The target was a putative Fis-like DNA-binding protein from Legionellales.

Target sequence: MTTIGNEAGDTTSSLAASVTQSVQKYFTELKGTDPVDLYQFVLEEIETPLFRAVMEHCKYNQSRAAIMLGISRGTLRTKLRRYFDDKYVGTRD

Starting antibody Fv, numbered sequentially along each chain: VH: EVQLVQSGAEVKKPGSSVKVSCKASGGTFSNKAFSWVRQAPGQGLEWMGVINTDNGRTNYAQKFQGRVTITADESTSTAYMELSSLRSEDTAVYYCARGPPSSESLHSWGQGTLVTVSS VL: NFMLTQPHSVSESPGKTVTISCTRSSGDIELAKVQWYQQRPGSAPTTVIYENNLRSSGVPDRFSGSIDSSSNSASLTISGLKTEDEADYYCQSSLFPGPYLVFGGGTKLTVL

Modelled complex:
Amino acid sequence: MTTIGNEAGDTTSSLAASVTQSVQKYFTELKGTDPVDLYQFVLEEIETPLFRAVMEHCKYNQSRAAIMLGISRGTLRTKLRRYFDDKYVGTRD
Amino acid sequence: EVQLVQSGAEVKKPGSSVKVSCKASGGTFSNKAFSWVRQAPGQGLEWMGVINTDNGRTNYAQKFQGRVTITADESTSTAYMELSSLRSEDTAVYYCARGPPSSESLHSWGQGTLVTVSS
Amino acid sequence: NFMLTQPHSVSESPGKTVTISCTRSSGDIELAKVQWYQQRPGSAPTTVIYENNLRSSGVPDRFSGSIDSSSNSASLTISGLKTEDEADYYCQSSLFPGPYLVFGGGTKLTVL
Repeated sequence: MTTIGNEAGDTTSSLAASVTQSVQKYFTELKGTDPVDLYQFVLEEIETPLFRAVMEHCKYNQSRAAIMLGISRGTLRTKLRRYFDDKYVGTRD
Repeated sequence: EVQLVQSGAEVKKPGSSVKVSCKASGGTFSNKAFSWVRQAPGQGLEWMGVINTDNGRTNYAQKFQGRVTITADESTSTAYMELSSLRSEDTAVYYCARGPPSSESLHSWGQGTLVTVSS
Repeated sequence: NFMLTQPHSVSESPGKTVTISCTRSSGDIELAKVQWYQQRPGSAPTTVIYENNLRSSGVPDRFSGSIDSSSNSASLTISGLKTEDEADYYCQSSLFPGPYLVFGGGTKLTVL
């Protein structure tokens, strides 16, 4: 049967729950020390796999990916260079 | 392809400082993370700290806090690591490594710089 | 903080398969990414696996990485073992989210 809808997961966290659990664990391991730049660290951890998954789905088509993500192609290219260098925006050889 | 070329070997006296450079080419310098990792003779890899070239943010391993300063100069595409109050235990090969801005992975490595601390 | 534990050494014959383990002492291994570095004698490390299972450019597909959440460990598997694979291998992870990297102690792979 082609599985329609949900992943296999009684044990599978939602994306939101996964982020919450990771951040709570991070606070615990800091033992009361406050992190610096937490927003940017978490944002970059989320954006990297998001952009990778969308680019692979779109077979490296930046225009299609930008539409799916709801961002400008210029913004997408900036993010892709930030996270992946030329992999998705350079020569495809 | 990204290339990282480090400055040459150094011989230093205890109590002095060393500053190692790491020049990047073949990729962007901005919006990256540059880590410094050292390896004492016969030992494993030890992370020292990182600079994010997006905003100049640095993070240091607790062991080196107060002795290490990592900087970057975008105009020359060069990262630097300065280690002060050198001891003989600081004798090691010092590597720079470049990765994505999350700083969690190292994708490209420099050739290493031997720093020998002896009297 | 946490530790990454690797076997000190492993050996196997050419053509065979070897697996190098990397066990995380605390925190869930799947919530942070695992990298694998190869270091031949006298050389700088090179990255062979990043983000758990992605191969660096130029790394042959006989190298693979995996995560096992039940044992809180990562593995580097090298199939079709060649003498050129003889090197030290280091795993590395971090405390998510954060810049603080931790290396395993390293594993010497001998190919006989």

Every structure and outcome here came from computational prediction, and none was measured in an experiment.

Heavy-chain S102F, in CDR-H3, was predicted to boost binding greatly over the starting design. The serine had only grazed target F41, E44 and E45, whereas the phenylalanine lay against target D37, Q40, F41 and E44. The ring probably covered a largely helical surface that serine was too small to fill. Elsewhere, light-chain P99 reached target V36, and heavy-chain N31 lost its hydrogen bond to target R82. This variant became the working design.

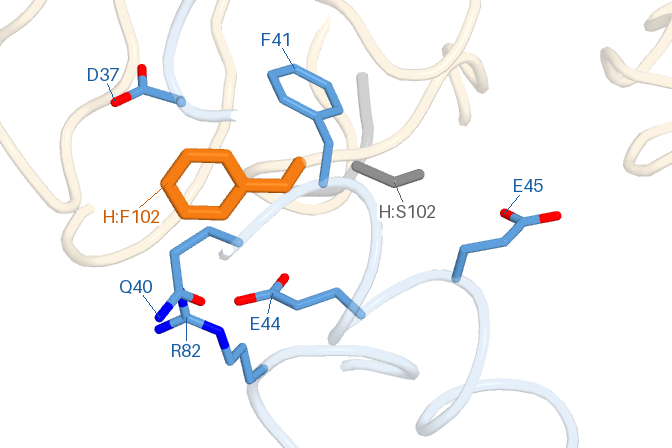
Heavy-chain S102F, with the old side chain in gray, the new one in orange, and target residues including D37, Q40, F41 and E44 in blue. These views use one predicted model apiece and draw its polar contacts as dashes; some don't hold up in repeat predictions, and the text doesn't count them.

Light-chain L31T/Y100F was a far poorer predicted binder than the working design and was dropped. In CDR-L1, threonine kept little of the leucine's contact with target K25. In CDR-L3, the tyrosine had skimmed target V36, while the phenylalanine settled against target L30. Light-chain F96 gained contact with target S22, and light-chain P99 left target V36. Losing the leucine's nonpolar bulk may have mattered, but the edits were not tested separately.

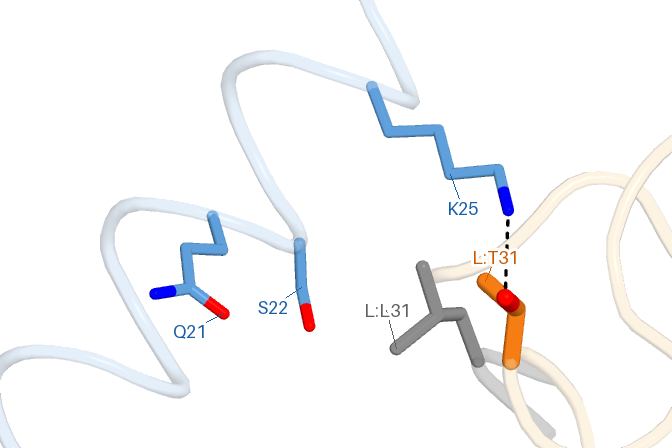
Light-chain L31T beside target Q21, S22 and K25.

Heavy-chain N31D, in CDR-H1, was computed to be favorable and was carried forward. The asparagine had made only marginal contact with target R82. The aspartate sat against it, plausibly helped by their opposite charges, although no salt bridge appeared. Light-chain D28 gained a backbone hydrogen bond to target E29. The improvement came even though heavy-chain K32 lost its hydrogen bond to the target R82 backbone and its salt bridge to target D85, and light-chain R24 lost its salt bridge to target E29.

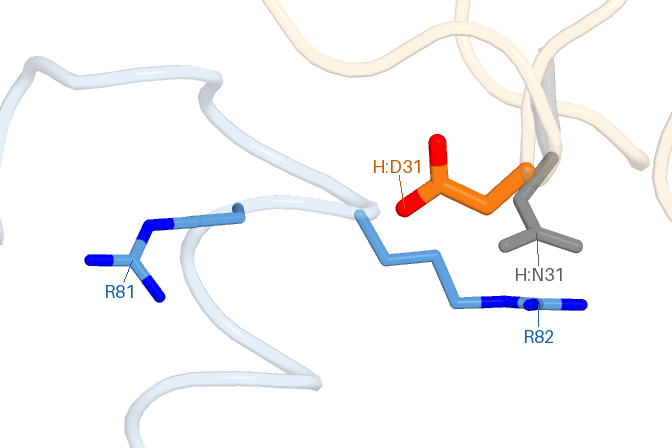
Heavy-chain N31D with target R81 and R82.

Light-chain L95V, in CDR-L3, left predicted binding essentially unchanged and was not adopted. The leucine had rested on target L30, which the shorter valine scarcely reached, suggesting that this particular contact contributed little.

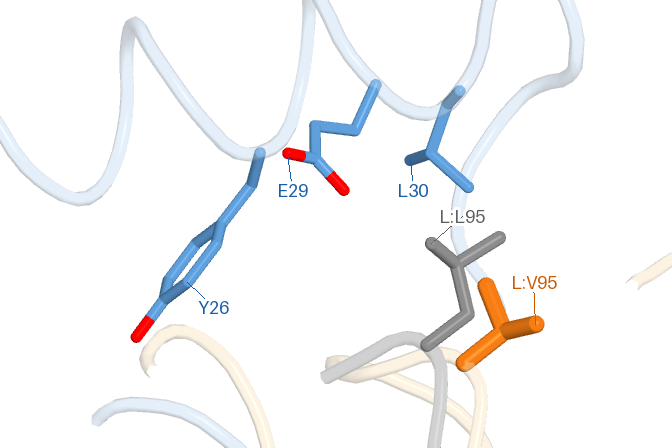
Light-chain L95V near target Y26, E29 and L30.

Light-chain L31D was predicted to diminish binding, so the leucine stayed. Aspartate preserved the contact with target K25 and added a salt bridge to it. Light-chain L95 also met target E29, while light-chain D28 lost its backbone hydrogen bond to that residue. The new ion pair may not have repaid the cost of replacing a nonpolar side chain with an acid close to target E29.

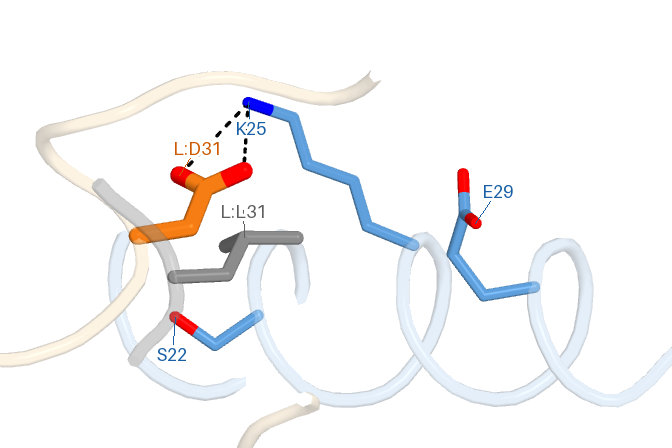
Light-chain L31D alongside target S22, K25 and E29.

Light-chain E51D/G98I was a better predicted binder, and both edits entered the working design. In CDR-L2, the shorter acid maintained the salt bridge to target R52. In CDR-L3, glycine had only brushed target V36 and F41, whereas isoleucine made hydrophobic contact with target L30. Target V36 gained heavy-chain R57 as a partner and lost light-chain P99. The added nonpolar contact offered a plausible explanation, though neither edit could be credited alone.

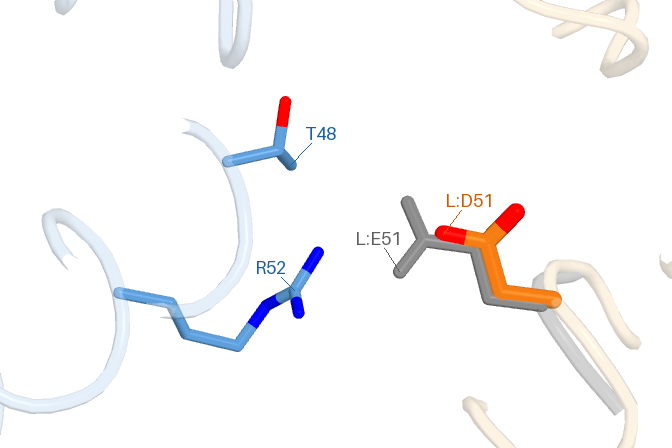
Light-chain E51D with target T48 and R52.

Heavy-chain P100L/F102N, both in CDR-H3, was computed to be unfavorable and was set aside. Leucine contacted target Y83, as proline had. Asparagine stayed against target F41, formed a backbone hydrogen bond with target E44 and hydrogen-bonded to target E45, but gave up the ring's contacts with target D37 and Q40. Among other shifts, heavy-chain D54 approached the like-charged target E44, and light-chain P97 lost target F41 while gaining target L30. Polar bonds probably substituted poorly for the aromatic surface, although removing the proline may also have loosened the loop.

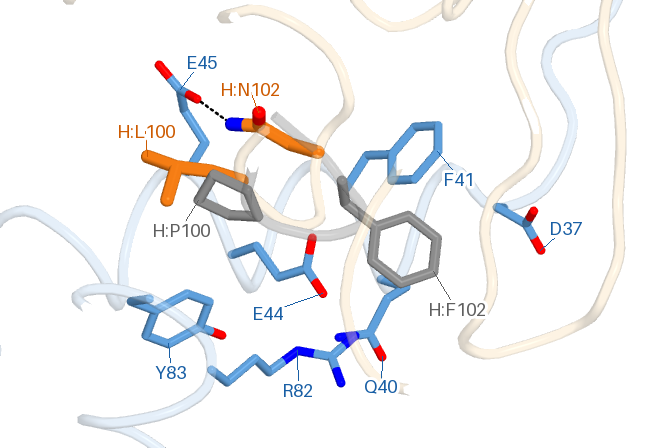
Heavy-chain P100L/F102N among target D37, Q40, F41, E44, E45, R82 and Y83.

Heavy-chain K32W, in CDR-H1, was predicted to diminish binding sharply and was rejected. Lysine had donated a hydrogen bond to the backbone of target R81, while tryptophan made only glancing contact with target R81, R82 and D85. Heavy-chain V2, D31 and P100 also lost their contacts with target D85, R82 and Y83, respectively. The bulky, uncharged ring seemed to unsettle the whole patch around the end of this target helix.

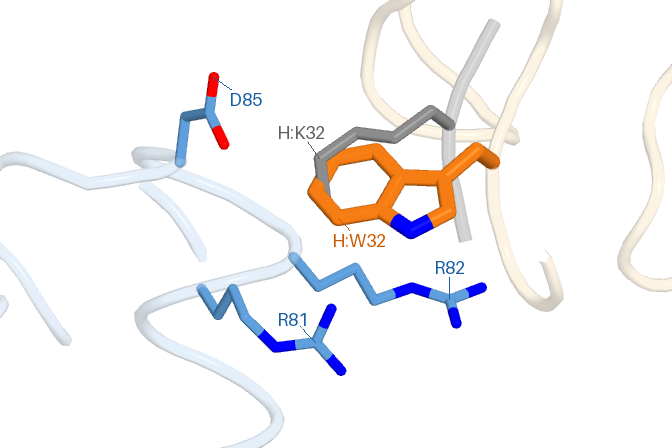
Heavy-chain K32W next to target R81, R82 and D85.

Heavy-chain D31L with light-chain D28Y gave a much poorer predicted binder, and neither edit was kept. Leucine retained little of the aspartate's contact with target R82. In CDR-L1, tyrosine leaned on target E29 without the earlier backbone hydrogen bond. Heavy-chain K32 regained its bond to the target R82 backbone and light-chain I98 reached target P35, but heavy-chain V2 left target D85 and light-chain L31 left target E29. Losing either aspartate could have explained the decline.

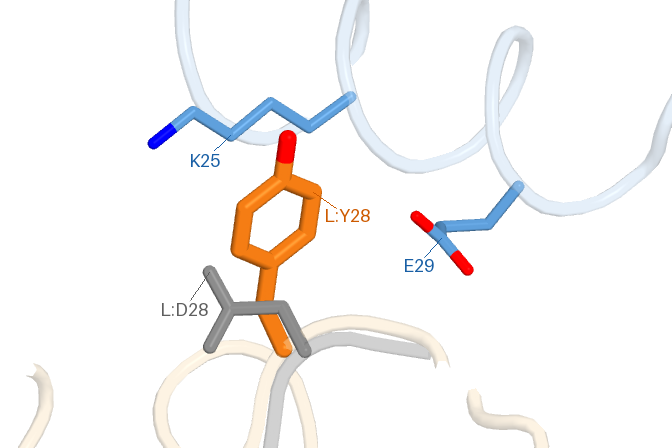
Light-chain D28Y with target K25 and E29.

Heavy-chain R57K, in CDR-H2, was computed to be neutral, and the working design kept arginine. Lysine still lay against target D37 and formed the salt bridge, but lacked the arginine's contact with target V36. The positive charge therefore appeared to matter more than that extra contact.

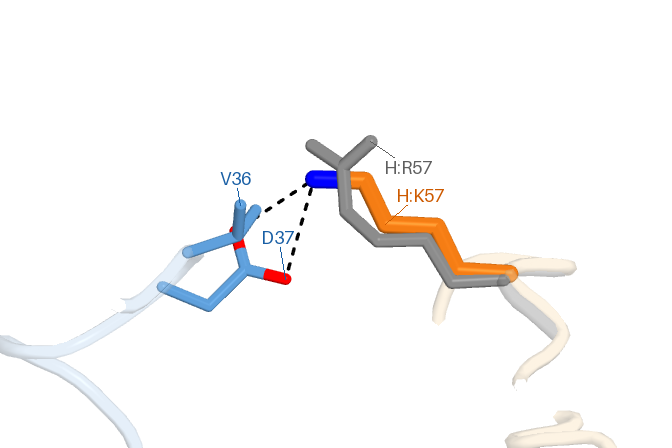
Heavy-chain R57K beside target V36 and D37.

Heavy-chain F102Y made no appreciable difference to predicted binding and was not carried forward. Tyrosine covered target Q40, F41 and E44 as phenylalanine had, though it no longer engaged target D37. The shared aromatic ring seemed to supply what this surface needed, with no net benefit from the hydroxyl.

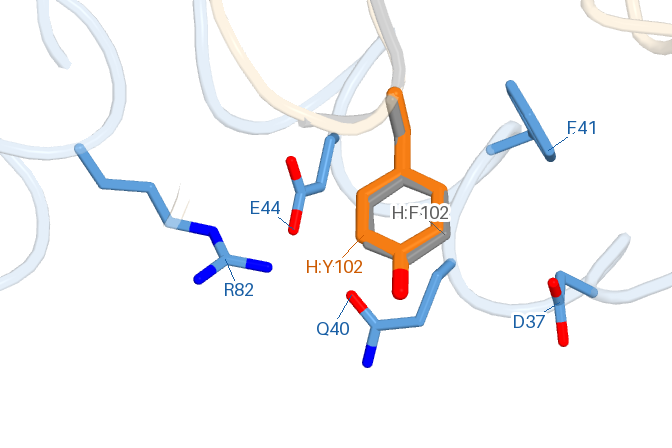
Heavy-chain F102Y with target D37, Q40, F41 and E44.

Light-chain L31I/Y50N was a comparable predicted binder, leaving the working design as it stood. Isoleucine reproduced the contacts that leucine by then made with target K25, Y26 and E29, as suited a similarly sized hydrophobic residue. The framework tyrosine had been at the fringe of target R52, and asparagine made no consistent target contact, so there was probably little to lose there.

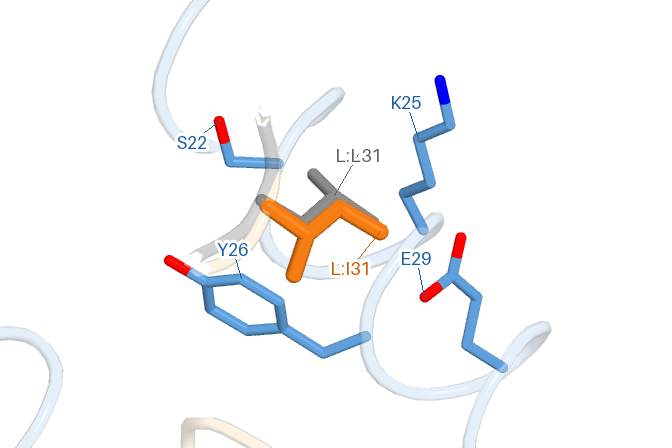
Light-chain L31I near target S22, K25, Y26 and E29.

Heavy-chain K32E with light-chain D28E was computed to be strongly unfavorable and was discarded. Heavy-chain E32 lost the lysine's hydrogen bond to the target R81 backbone and found no lasting partner. Heavy-chain V2, D31 and R57 came away from target D85, R82 and V36, respectively, although heavy-chain H107 met target D85 and light-chain I98 met target P35. Light-chain E28 kept the backbone hydrogen bond to target E29 and gained a salt bridge to target K25, but brought its negative charge close to that of target E29. Either this repulsion or the heavy-chain charge reversal could have contributed.

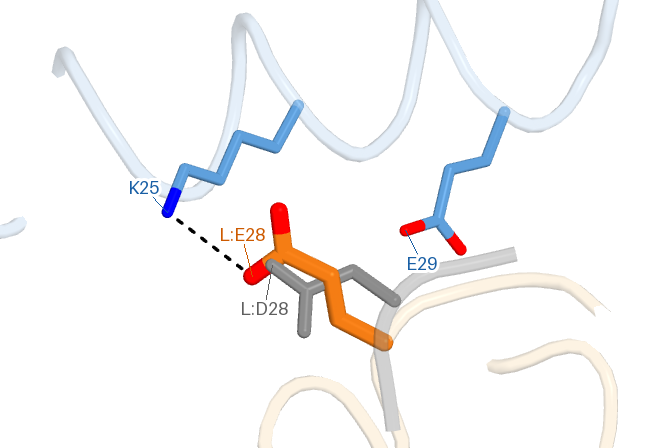
Light-chain D28E alongside target K25 and E29.

Light-chain I98W was a poorer predicted binder, so isoleucine remained. Tryptophan contacted target F41 in place of target L30, and the neighboring light-chain F96, P97 and P99 lost contacts with target E45, L38 and F41, respectively. The large ring probably disturbed the way the rest of CDR-L3 fitted the target.

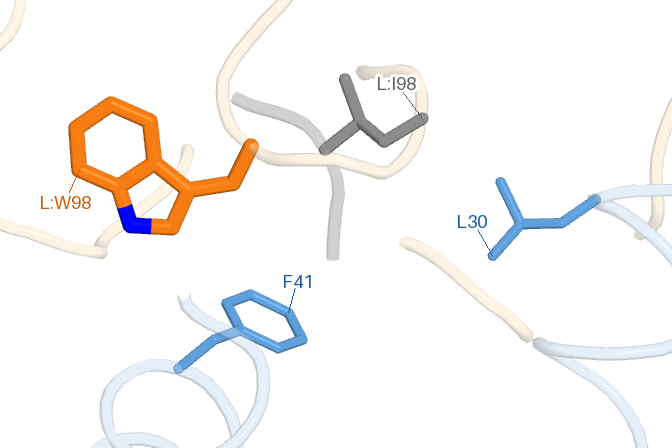
Light-chain I98W with target L30 and F41.

With light-chain L31Y, predicted binding stayed about level, and the edit was not adopted. Leucine had spanned target K25, Y26 and E29, whereas tyrosine lay along target S22 and K25. Light-chain D28 also came against target K25. This stretch of target helix apparently accepted different shapes as long as they offered enough nonpolar surface.

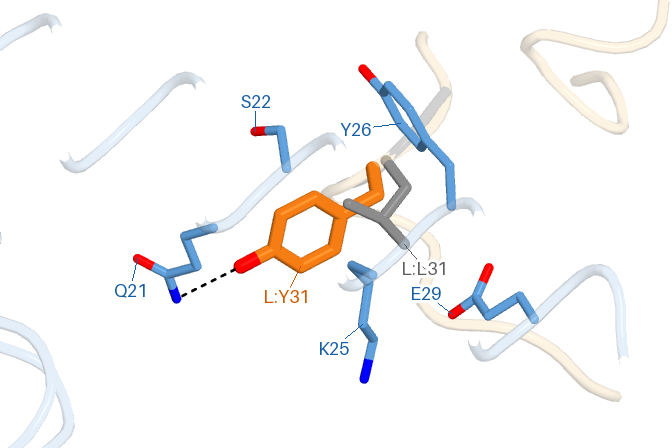
Light-chain L31Y beside target Q21, S22, K25, Y26 and E29.

Heavy-chain R57W was predicted to diminish binding and was not kept. Tryptophan contacted target V36 and D37 as arginine had, but could not form the salt bridge to D37. Together with the tolerated lysine, this pointed to charge pairing as the main contribution of the position.

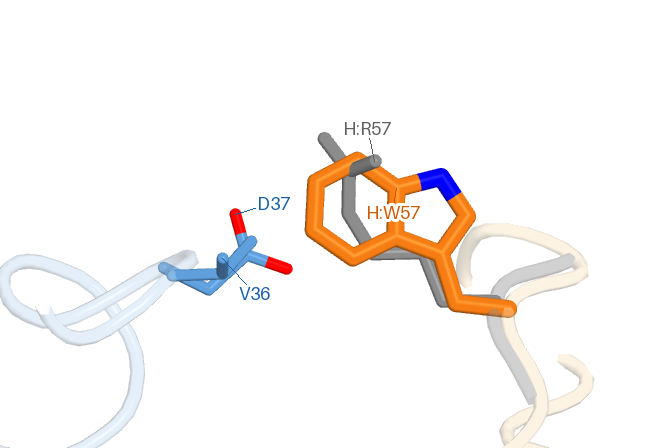
Heavy-chain R57W next to target V36 and D37.

The best design overall carried heavy-chain N31D/S102F and light-chain E51D/G98I. It was a far better predicted binder than the start, and its interface was modelled with confidence.

Final sequence: VH: EVQLVQSGAEVKKPGSSVKVSCKASGGTFSDKAFSWVRQAPGQGLEWMGVINTDNGRTNYAQKFQGRVTITADESTSTAYMELSSLRSEDTAVYYCARGPPFSESLHSWGQGTLVTVSS VL: NFMLTQPHSVSESPGKTVTISCTRSSGDIELAKVQWYQQRPGSAPTTVIYDNNLRSSGVPDRFSGSIDSSSNSASLTISGLKTEDEADYYCQSSLFPIPYLVFGGGTKLTVL

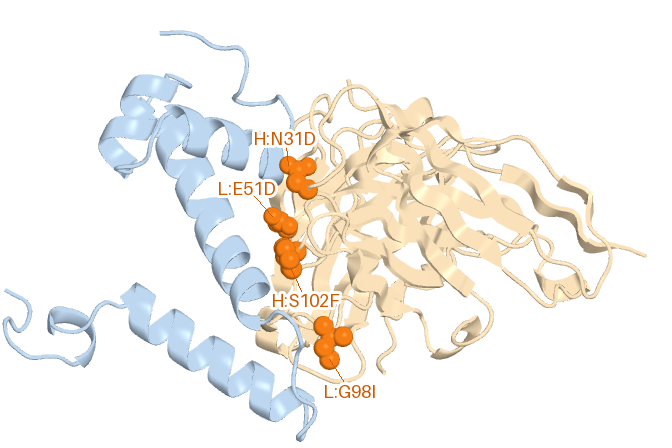
The whole final complex, with the target in pale blue, the binder in pale orange and the side chains that differ from the start as orange spheres.

Against this target, the predictions most clearly favored an aromatic ring at heavy-chain 102, either phenylalanine or tyrosine, over target Q40, F41 and E44. Around it they favored complementary charges: arginine or lysine at heavy-chain 57 for target D37, and aspartate at heavy-chain 31 beside target R82. Lysine was preferred at heavy-chain 32, where it reached the target R81 backbone. Salt bridges from heavy-chain D54 to target R82, heavy-chain R98 to target D85 and light-chain K33 to target E45 appeared in both the starting and final models, but those positions were never edited.

On the light chain, the predictions favored a sizeable hydrophobic or aromatic residue at position 31 against target K25. They also favored isoleucine at light-chain 98 on target L30, introduced together with aspartate at light-chain 51 facing target R52. The single choices they disfavored were serine at heavy-chain 102, aspartate at light-chain 31, and tryptophan at heavy-chain 32, heavy-chain 57 or light-chain 98. Replacing light-chain D28 or reversing the charge at heavy-chain 32 also looked risky, though the evidence came only from paired edits. Variants that gained a salt bridge or hydrogen bond while giving up a well-placed hydrophobic side chain were poorer predicted binders.